The binder covers a stretch of target surface where a β-strand runs between helices, offering backbone hydrogen bonds along its length and mostly nonpolar side chains on either flank. The target is a 3-oxoacyl-[acyl-carrier-protein] reductase domain protein from Protostomia, and the design is a 69-residue minibinder. Every structure and outcome here comes from computation, with nothing measured at the bench.

Target sequence: MFATAVSELLVFQVRSALQLTQEAAPHLEASGRGSVVLVSSVAGYAPLDGLGAYSVMKSTLIGLNKALSQSLARRNIRVNAIAPGIIRTDFSRALYANEVDHENWLRSIPLNRLGQAEECAEAVAFLVSDEASYISGETIGVNGGMQAHI

Starting binder: PRVELSAATEEGLRPITAEQFEAIIEEDEVLGMLIELEADSGRPSNVLILSEDPEIIKAMVRAFAEKLQ

Folding the sequences together gives this model.
């Protein structure tokens, strides 16, 4: 059961990321200033309890980011990632909906709050901007100071 | 400045209108967004964002539209 879930998630997410990047590459190259941004997670650095398959997939995206950044560089395409911490969205609601779990997360977040989707968006906007033209193959944490612990 | 969007799904890239954006990102299994920017005063800036969280994708599309106006 767990092995099947990990296999299905890795194949679906990693293959889709590769196929979509390949399909997008001509569009990205045509601008001369194209970028790819992968959204990984703090889970990619250290597995979250109960989210092992998700954590393995997000860890794989960190490595995929580096590999794609090298392979697409000759086409003037930069590839970077963000690694969000706990962000208040409907997608992540299960992580913080329980008051005890919410308070536990806050204890591990120095800024003492969950992040917002807009805070992730601003980091991505920087990474794809001309101000970040020498940044490629990097993963930027957007995590309120949350440390990944193994 | 005009923003052209293509939804990224397991079936590939699908062009969408800004009006379709909110409905599609919530109803389909969207894995990302290709954003093509027609900034007339500068070179176009094209971005592929890969995320399965619709709210992060929406925030990114909105942030790009605001910064290029």
């Amino acid at each position: 059961m767990f092995a099947t879930a990990v296999s299905e998630l890795l194949v679906f997410q990693v293959r889709s990321a590769l196929q979509l990047t390949q399909e997008a590459a001509p569009h990205l190259e045509a601008s001369g200033r194209g970028s790819v941004v992968l959204v990984s997670s703090v889970a990619g650095y250290a597995p979250l309890d109960g989210l092992g398959a998700y954590s393995v997939m997000k860890s794989t995206l960190i490595g995929l980011n580096k590999a794609l950044s090298q392979s697409l560089a000759r086409r003037n395409i930069r590839v970077n990632a963000i690694a969000p911490g706990i962000i208040r969205t409907d997608f992540s609601r299960a992580l913080y909906a329980n008051e005890v779990d919410h308070e536990n997360w806050l204890r591990s977040i120095p800024l003492n709050r969950l992040g917002q989707a807009e805070e992730c968006a601003e980091a991505v906007a920087f990474l794809v901007s001309d101000e970040a033209s020498y940044i490629s193959g990097e993963t930027i944490g957007v995590n309120g100071g949350m440390q990944a612990h193994i | 400045p005009r923003v052209e969007l293509s939804a990224a799904t397991e079936e590939g890239l699908r062009p969408i209108t800004a009006e379709q954006f909110e409905a599609i990102i919530e109803e389909d299994e969207v894995l990302g967004m290709l954003i093509e920017l027609e900034a007339d005063s500068g070179r176009p800036s094209n971005v592929l964002i890969l995320s399965e969280d619709p709210e992060i994708i929406k925030a990114m599309v909105r942030a790009f539209a605001e910064k290029l106006q």

The binder's fourth strand pairs with target Ser35, Val37 and Val39 through the backbones of Asn46, Leu48 and Leu50. On one side, binder Leu13, Leu31 and Leu34 meet the helical surface from target Phe12 to His27. On the other, the binder's second helix lies along target Ala117 to Val128. Each mutant is made from the current lead, initially this design.

Predicted consequence of p.Leu48Trp/p.Ala63Leu: greatly weakened binding. Binder Leu48 nestles among target Thr21, Ala24, Leu28 and Val36. Tryptophan keeps the strand pairing and hydrogen-bonds to Thr21, but trades Ala24 and Leu28 for target Leu20. In the binder's second helix, Leu63 adds packing while Lys67 loses its salt bridge to target Glu122. The indole may fit poorly, though either mutation could be responsible.

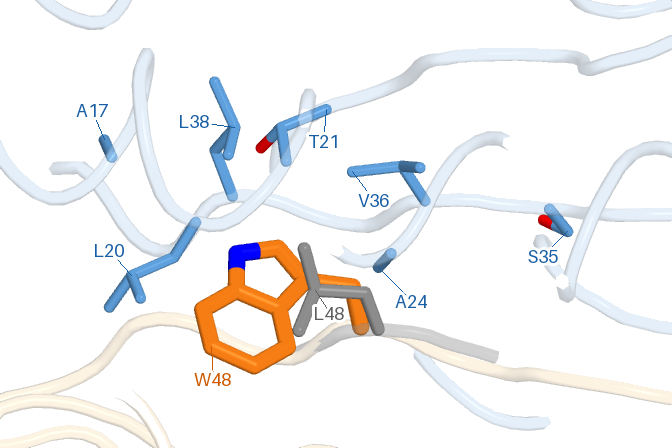
Binder p.Leu48Trp, with the old side chain gray and the new one orange, among target residues in blue, including Thr21, Ala24 and Val36. Throughout, dashed lines are the polar contacts of just the one model drawn; the text counts only contacts that most of the models share.

Computed binding verdict, p.Leu13Asn/p.Leu31Met/p.Asn46Leu/p.Glu55Gln in the binder: much worsened. This mutant cannot be placed reliably, so its contacts are unknown. It replaces leucines that cover target Leu20, alters a neighbor of target Thr89, and removes the Asn46 amide that hydrogen-bonds to the backbone of target His27. Any of these could contribute.

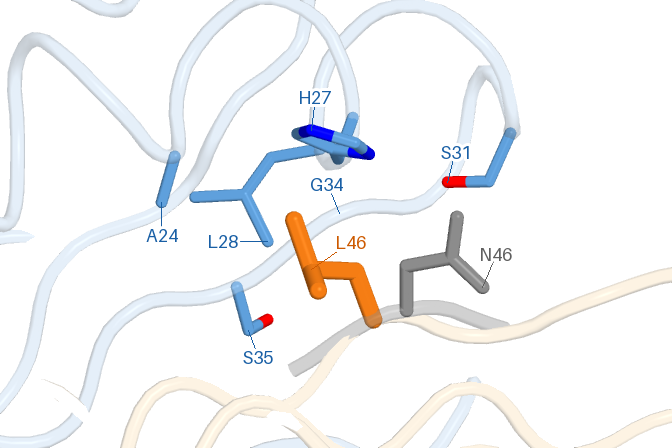
Binder p.Asn46Leu, laid onto the earlier design's pose, beside target His27, Leu28 and Ser31.

The mutation p.Leu48Val is predicted to be strongly unfavorable for binding. Valine still meets target Val36 and picks up Leu20, but loses Thr21, Ala24, Leu28 and the backbone pairing with Ser35. Valine generally suits strands, so this isolated change suggests that the site needs leucine's longer reach.

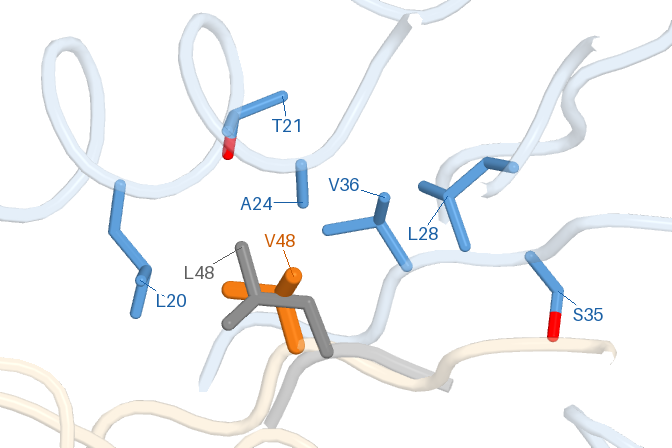
Binder p.Leu48Val among target Thr21, Ala24, Leu28 and Val36.

Next, p.Leu50Val: essentially no change in predicted binding. Further along the same strand, valine gives up target Leu20 but keeps Ala17, Leu38 and the pairing with Val37 and Val39. Those contacts apparently suffice, and the current lead stays as it is.

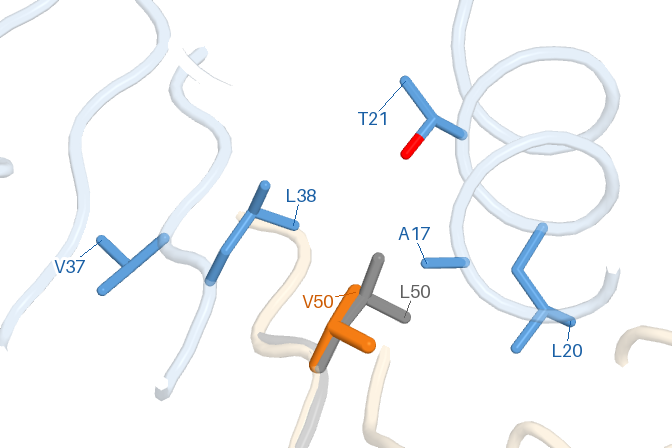
Binder p.Leu50Val beside target Ala17, Leu20 and Leu38.

Under p.Leu31Gly/p.Leu48Phe, interaction with the target is expected to be heavily disfavored. Glycine strips the binder's third strand of a side chain that rests on target Phe12 and Leu20. Binder Phe48 retains target Ala24 and Val36 but misses Thr21 and Leu28. Both mutations plausibly loosen the nonpolar fit.

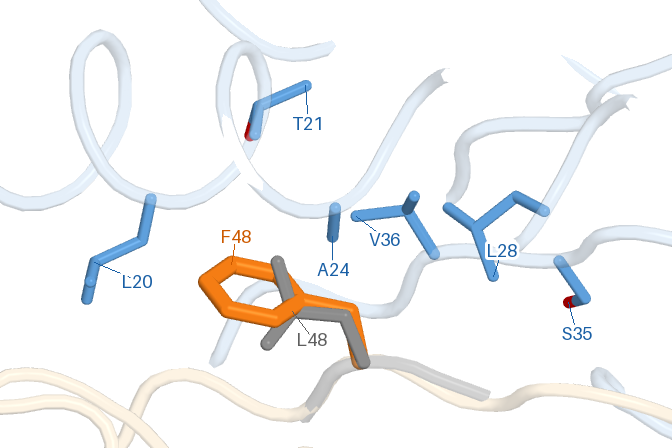
Binder p.Leu48Phe among target Leu20, Ala24, Leu28 and Val36.

Modelled consequence of p.Gly12Leu/p.Ser51Trp: sharply weakened binding. In the current lead, binder Gly12 lies in a loop skimming target Leu20 and Glu23, and binder Ser51 ends the fourth strand against target Val39. Both sites may resist bulk, but no dependable placement of the mutant is available to show this.

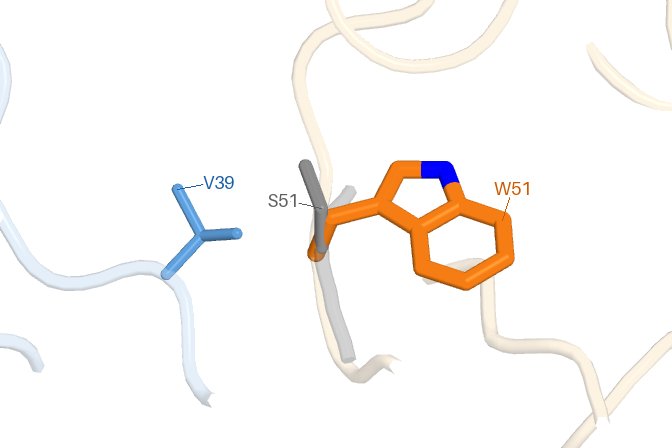
Binder p.Ser51Trp next to target Val39.

Predicted binding verdict, p.Pro44Arg in the binder: improved. Proline, early in the fourth strand, only grazes target Arg33. Arginine settles against target Ser31 and makes a backbone hydrogen bond to Arg33. Proline restricts the backbone and lacks an amide hydrogen, so its removal may matter more than the added charge. This mutant becomes the current lead.

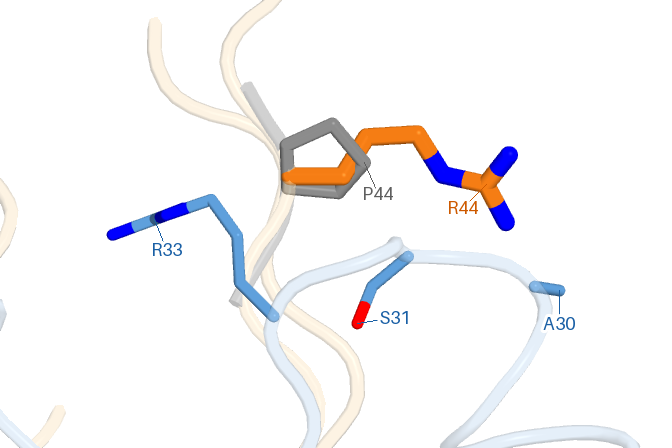
Binder p.Pro44Arg beside target Ala30, Ser31 and Arg33.

The neighboring mutation p.Ser45Asn is computed to be neutral for binding. Serine's hydrogen bond to target Arg33 gives way to glancing contact with Ser31 and Arg33, which suggests that the bond contributes little. The current lead keeps serine.

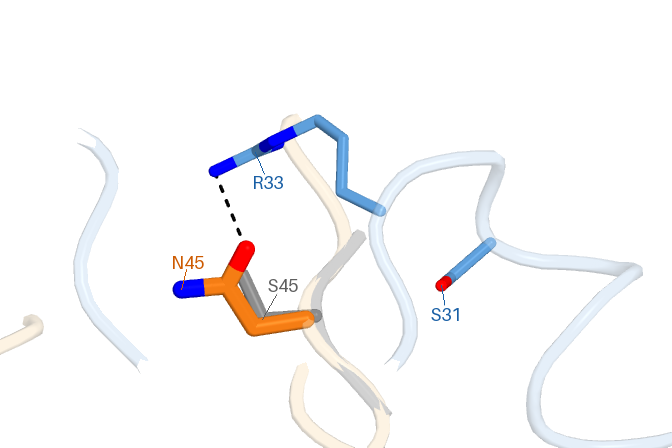
Binder p.Ser45Asn beside target Ser31 and Arg33.

Next, p.Thr9Ser/p.Glu55Asp/p.Phe64Ser/p.Lys67Arg: a better binder by prediction. In the second helix, Arg67 keeps target Ala125 and adds a hydrogen bond to Ser129 and a salt bridge to Glu131. Binder Ser64 largely gives up phenylalanine's contact with target Val128, which binder Leu68 now meets. Binder Asp55 preserves the contacts with target Thr89 and Asp90, and binder position 9 remains peripheral. The new polar contacts may help, but no mutation is isolated. All four pass into the current lead.

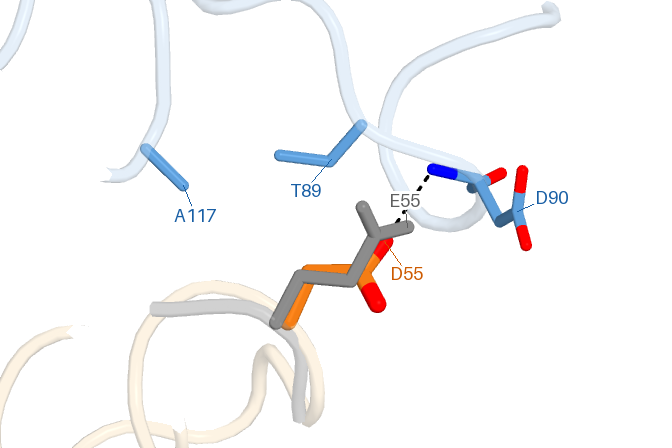
Binder p.Glu55Asp near target Thr89, Asp90 and Ala117.

Under p.Gly12Arg, interaction with the target is predicted to be disfavored. Arginine merely brushes target Leu20, and adjacent binder Leu13 loses its backbone hydrogen bond to target Glu23. Glycine may permit a loop shape that larger residues disturb.

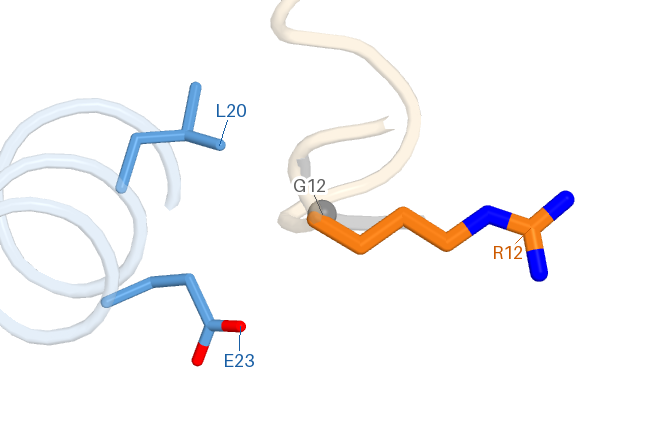
Binder p.Gly12Arg near target Leu20 and Glu23.

Computed consequence of p.Ser45Asn, now on the updated lead: preserved binding. This time serine makes only faint contact, and it is asparagine that hydrogen-bonds to target Arg33. Gaining that bond seems to matter as little as losing it, and serine again stays.

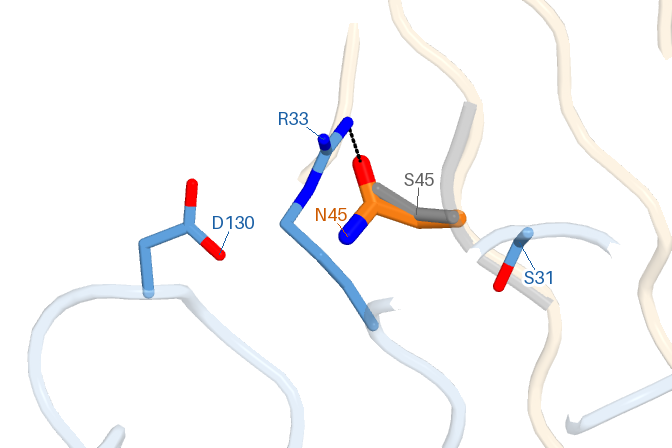
Binder p.Ser45Asn with target Ser31, Arg33 and Asp130.

Modelled binding verdict, p.Leu13Trp/p.Arg43Asn in the binder: greatly worsened. On the second strand, tryptophan covers target Leu20, Glu23 and Ala24 but forfeits the backbone hydrogen bond to Glu23. Binder Leu31 and Leu48 lose target Leu20 and Ala24 respectively, perhaps through crowding. Binder Asn43 also lacks arginine's salt bridge to target Asp130, so the cost may be shared.

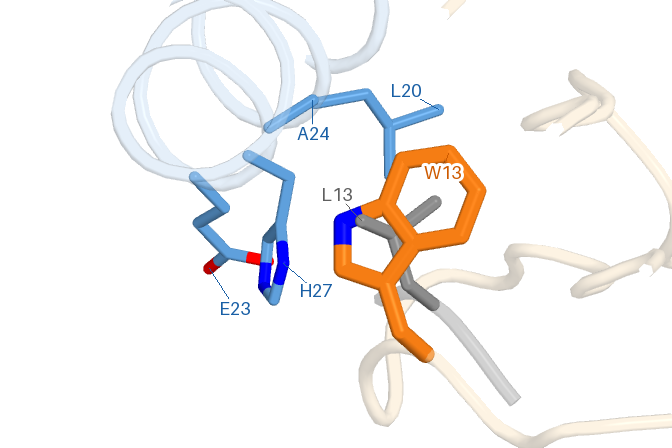
Binder p.Leu13Trp against target Leu20, Glu23, Ala24 and His27.

The pair p.Leu13Ser/p.Leu50Ala is expected to be highly unfavorable for binding. Serine loses hold of target Glu23 and Ala24. Alanine maintains the strand pairing but no longer reaches target Ala17, Leu20 or Leu38. Backbone pairing apparently cannot make up for so much lost nonpolar contact.

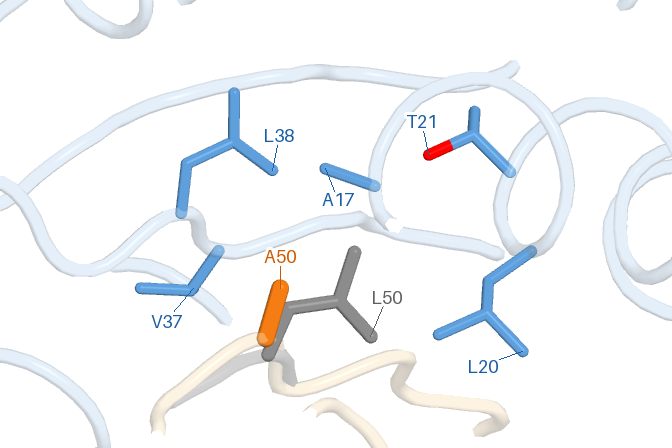
Binder p.Leu50Ala beside target Ala17, Leu20 and Leu38.

Next, p.Gln20Glu/p.Arg44Glu/p.Ser64Thr/p.Glu66Arg: no appreciable change in computed binding. Binder Glu44 still lies against target Ser31 and makes a backbone hydrogen bond to Arg33, consistent with charge being secondary here. Binder Arg66 gains a salt bridge to target Glu122, while binder Glu20 stays clear of the interface and Thr64 at its fringe. Opposing effects could be cancelling, and none of these mutations is kept.

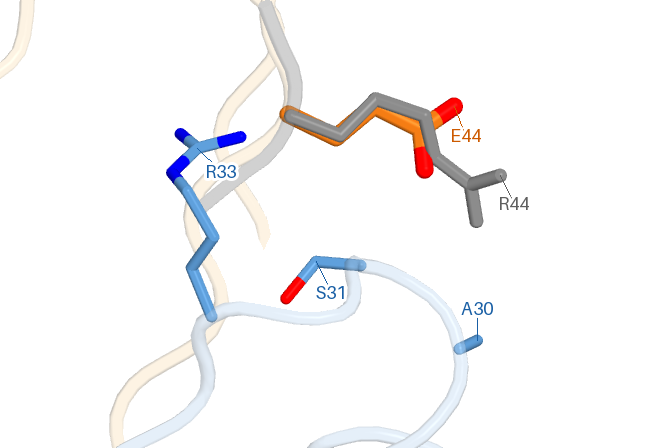
Binder p.Arg44Glu beside target Ala30, Ser31 and Arg33.

Under p.Leu34Val, interaction with the target is modelled as strongly disfavored. Leucine extends from the third strand to target His27, whereas valine loses that contact and only skims Ala24. Both are hydrophobic, so length and branching probably make the difference.

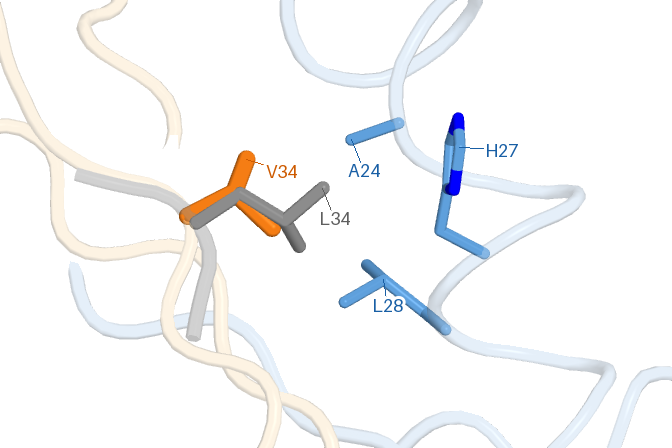
Binder p.Leu34Val near target Ala24, His27 and Leu28.

Predicted consequence of p.Met60Ala/p.Arg67Lys: strengthened binding. In the second helix, alanine keeps target Ala121 and Val124 but releases Val39. The restored lysine lies on target Ala125 and Ser129 without arginine's hydrogen bond or salt bridge. These losses do not explain the gain. A smaller residue 60 might let the binder settle differently, as binder Glu26, Glu36 and Ala59 gain packing with target Phe91, His27 and Glu118 respectively, but neither mutation is tested alone. Both enter the current lead.

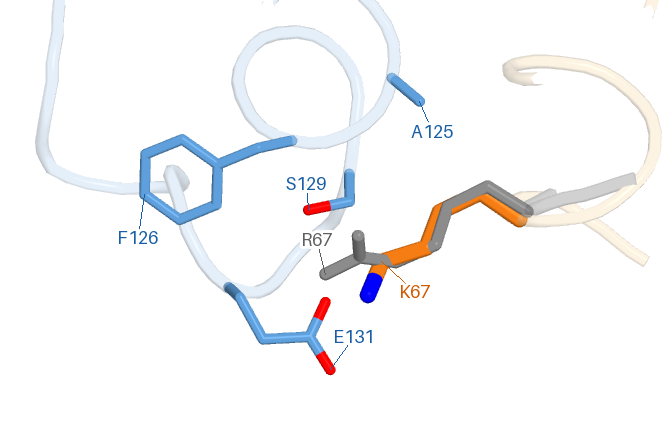
Binder p.Arg67Lys near target Ala125, Ser129 and Glu131.

Expected binding verdict, p.Gly12Tyr/p.Leu48Met/p.Ser51Tyr/p.Asp55Asn in the binder: much worsened. Binder Tyr12 finds no lasting partner, and its neighbor Leu13 loses target Leu20 and the hydrogen bond to Glu23. Binder Met48 reaches the target helix but loses Val36. Binder Tyr51 stays on target Val39, while binder Asn55 drops the hydrogen bond to the backbone of target Asp90. The changes at 12 and 48 echo earlier setbacks, though their shares cannot be separated.

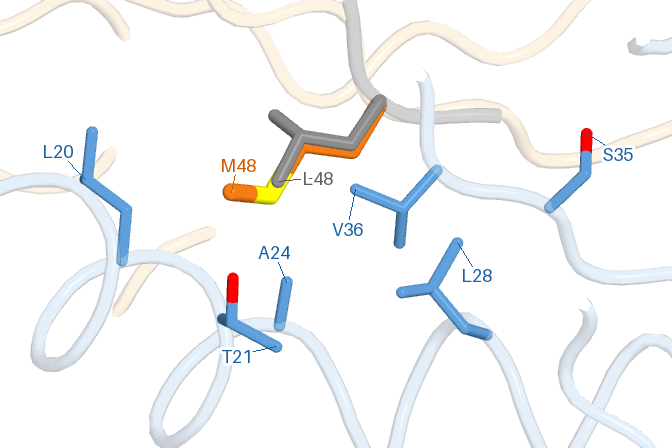
Binder p.Leu48Met among target Thr21, Ala24, Leu28 and Val36.

The best design overall carries p.Thr9Ser/p.Pro44Arg/p.Glu55Asp/p.Met60Ala/p.Phe64Ser, with position 67 back at its original lysine. It is predicted to bind far better than the start, and its interface is modelled with confidence.

Final binder: PRVELSAASEEGLRPITAEQFEAIIEEDEVLGMLIELEADSGRRSNVLILSEDPDIIKAAVRASAEKLQ

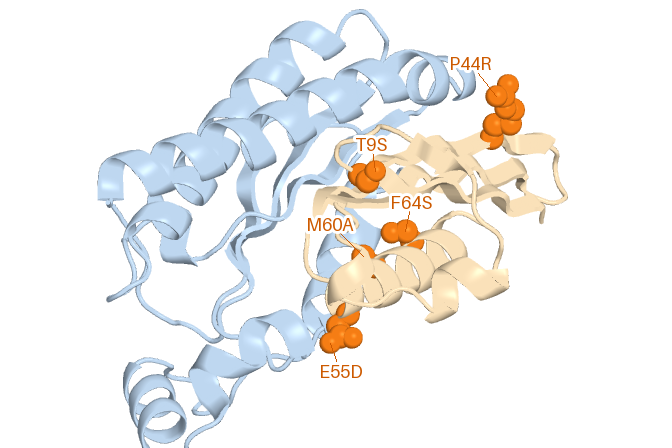
The whole final complex, with the target pale blue, the binder pale orange and the side chains that differ from the start as orange spheres.

For this target, the predictions favor a binder strand paired with target Ser35 to Val39 and flanked by well-fitted aliphatic side chains. The clearest preferences are binder Leu48, spanning the target's helix and strand, and binder Leu34, reaching target His27. Valine alone is very costly at either position, and every mutant with an aromatic residue or methionine at 48 also fares badly. Leucine appears preferred at binder positions 13 and 31 too, although that evidence comes from combined mutations. Position 50 accepts leucine or valine, both of which reach target Ala17 and Leu38.

Around this core, the predictions favor a binder with glycine at 12 and a residue such as arginine in place of proline at 44. Less certainly, they favor keeping Arg43, Asn46 and a small residue at 51, and they accommodate a second helix with Asp55, Ala60 and Ser64. Extra hydrogen bonds and salt bridges at the rim bring no consistent predicted benefit. The changes to avoid are those that pull the central leucines away from the target helix, swap them for bulky rings, or put a large side chain in the loop at binder position 12.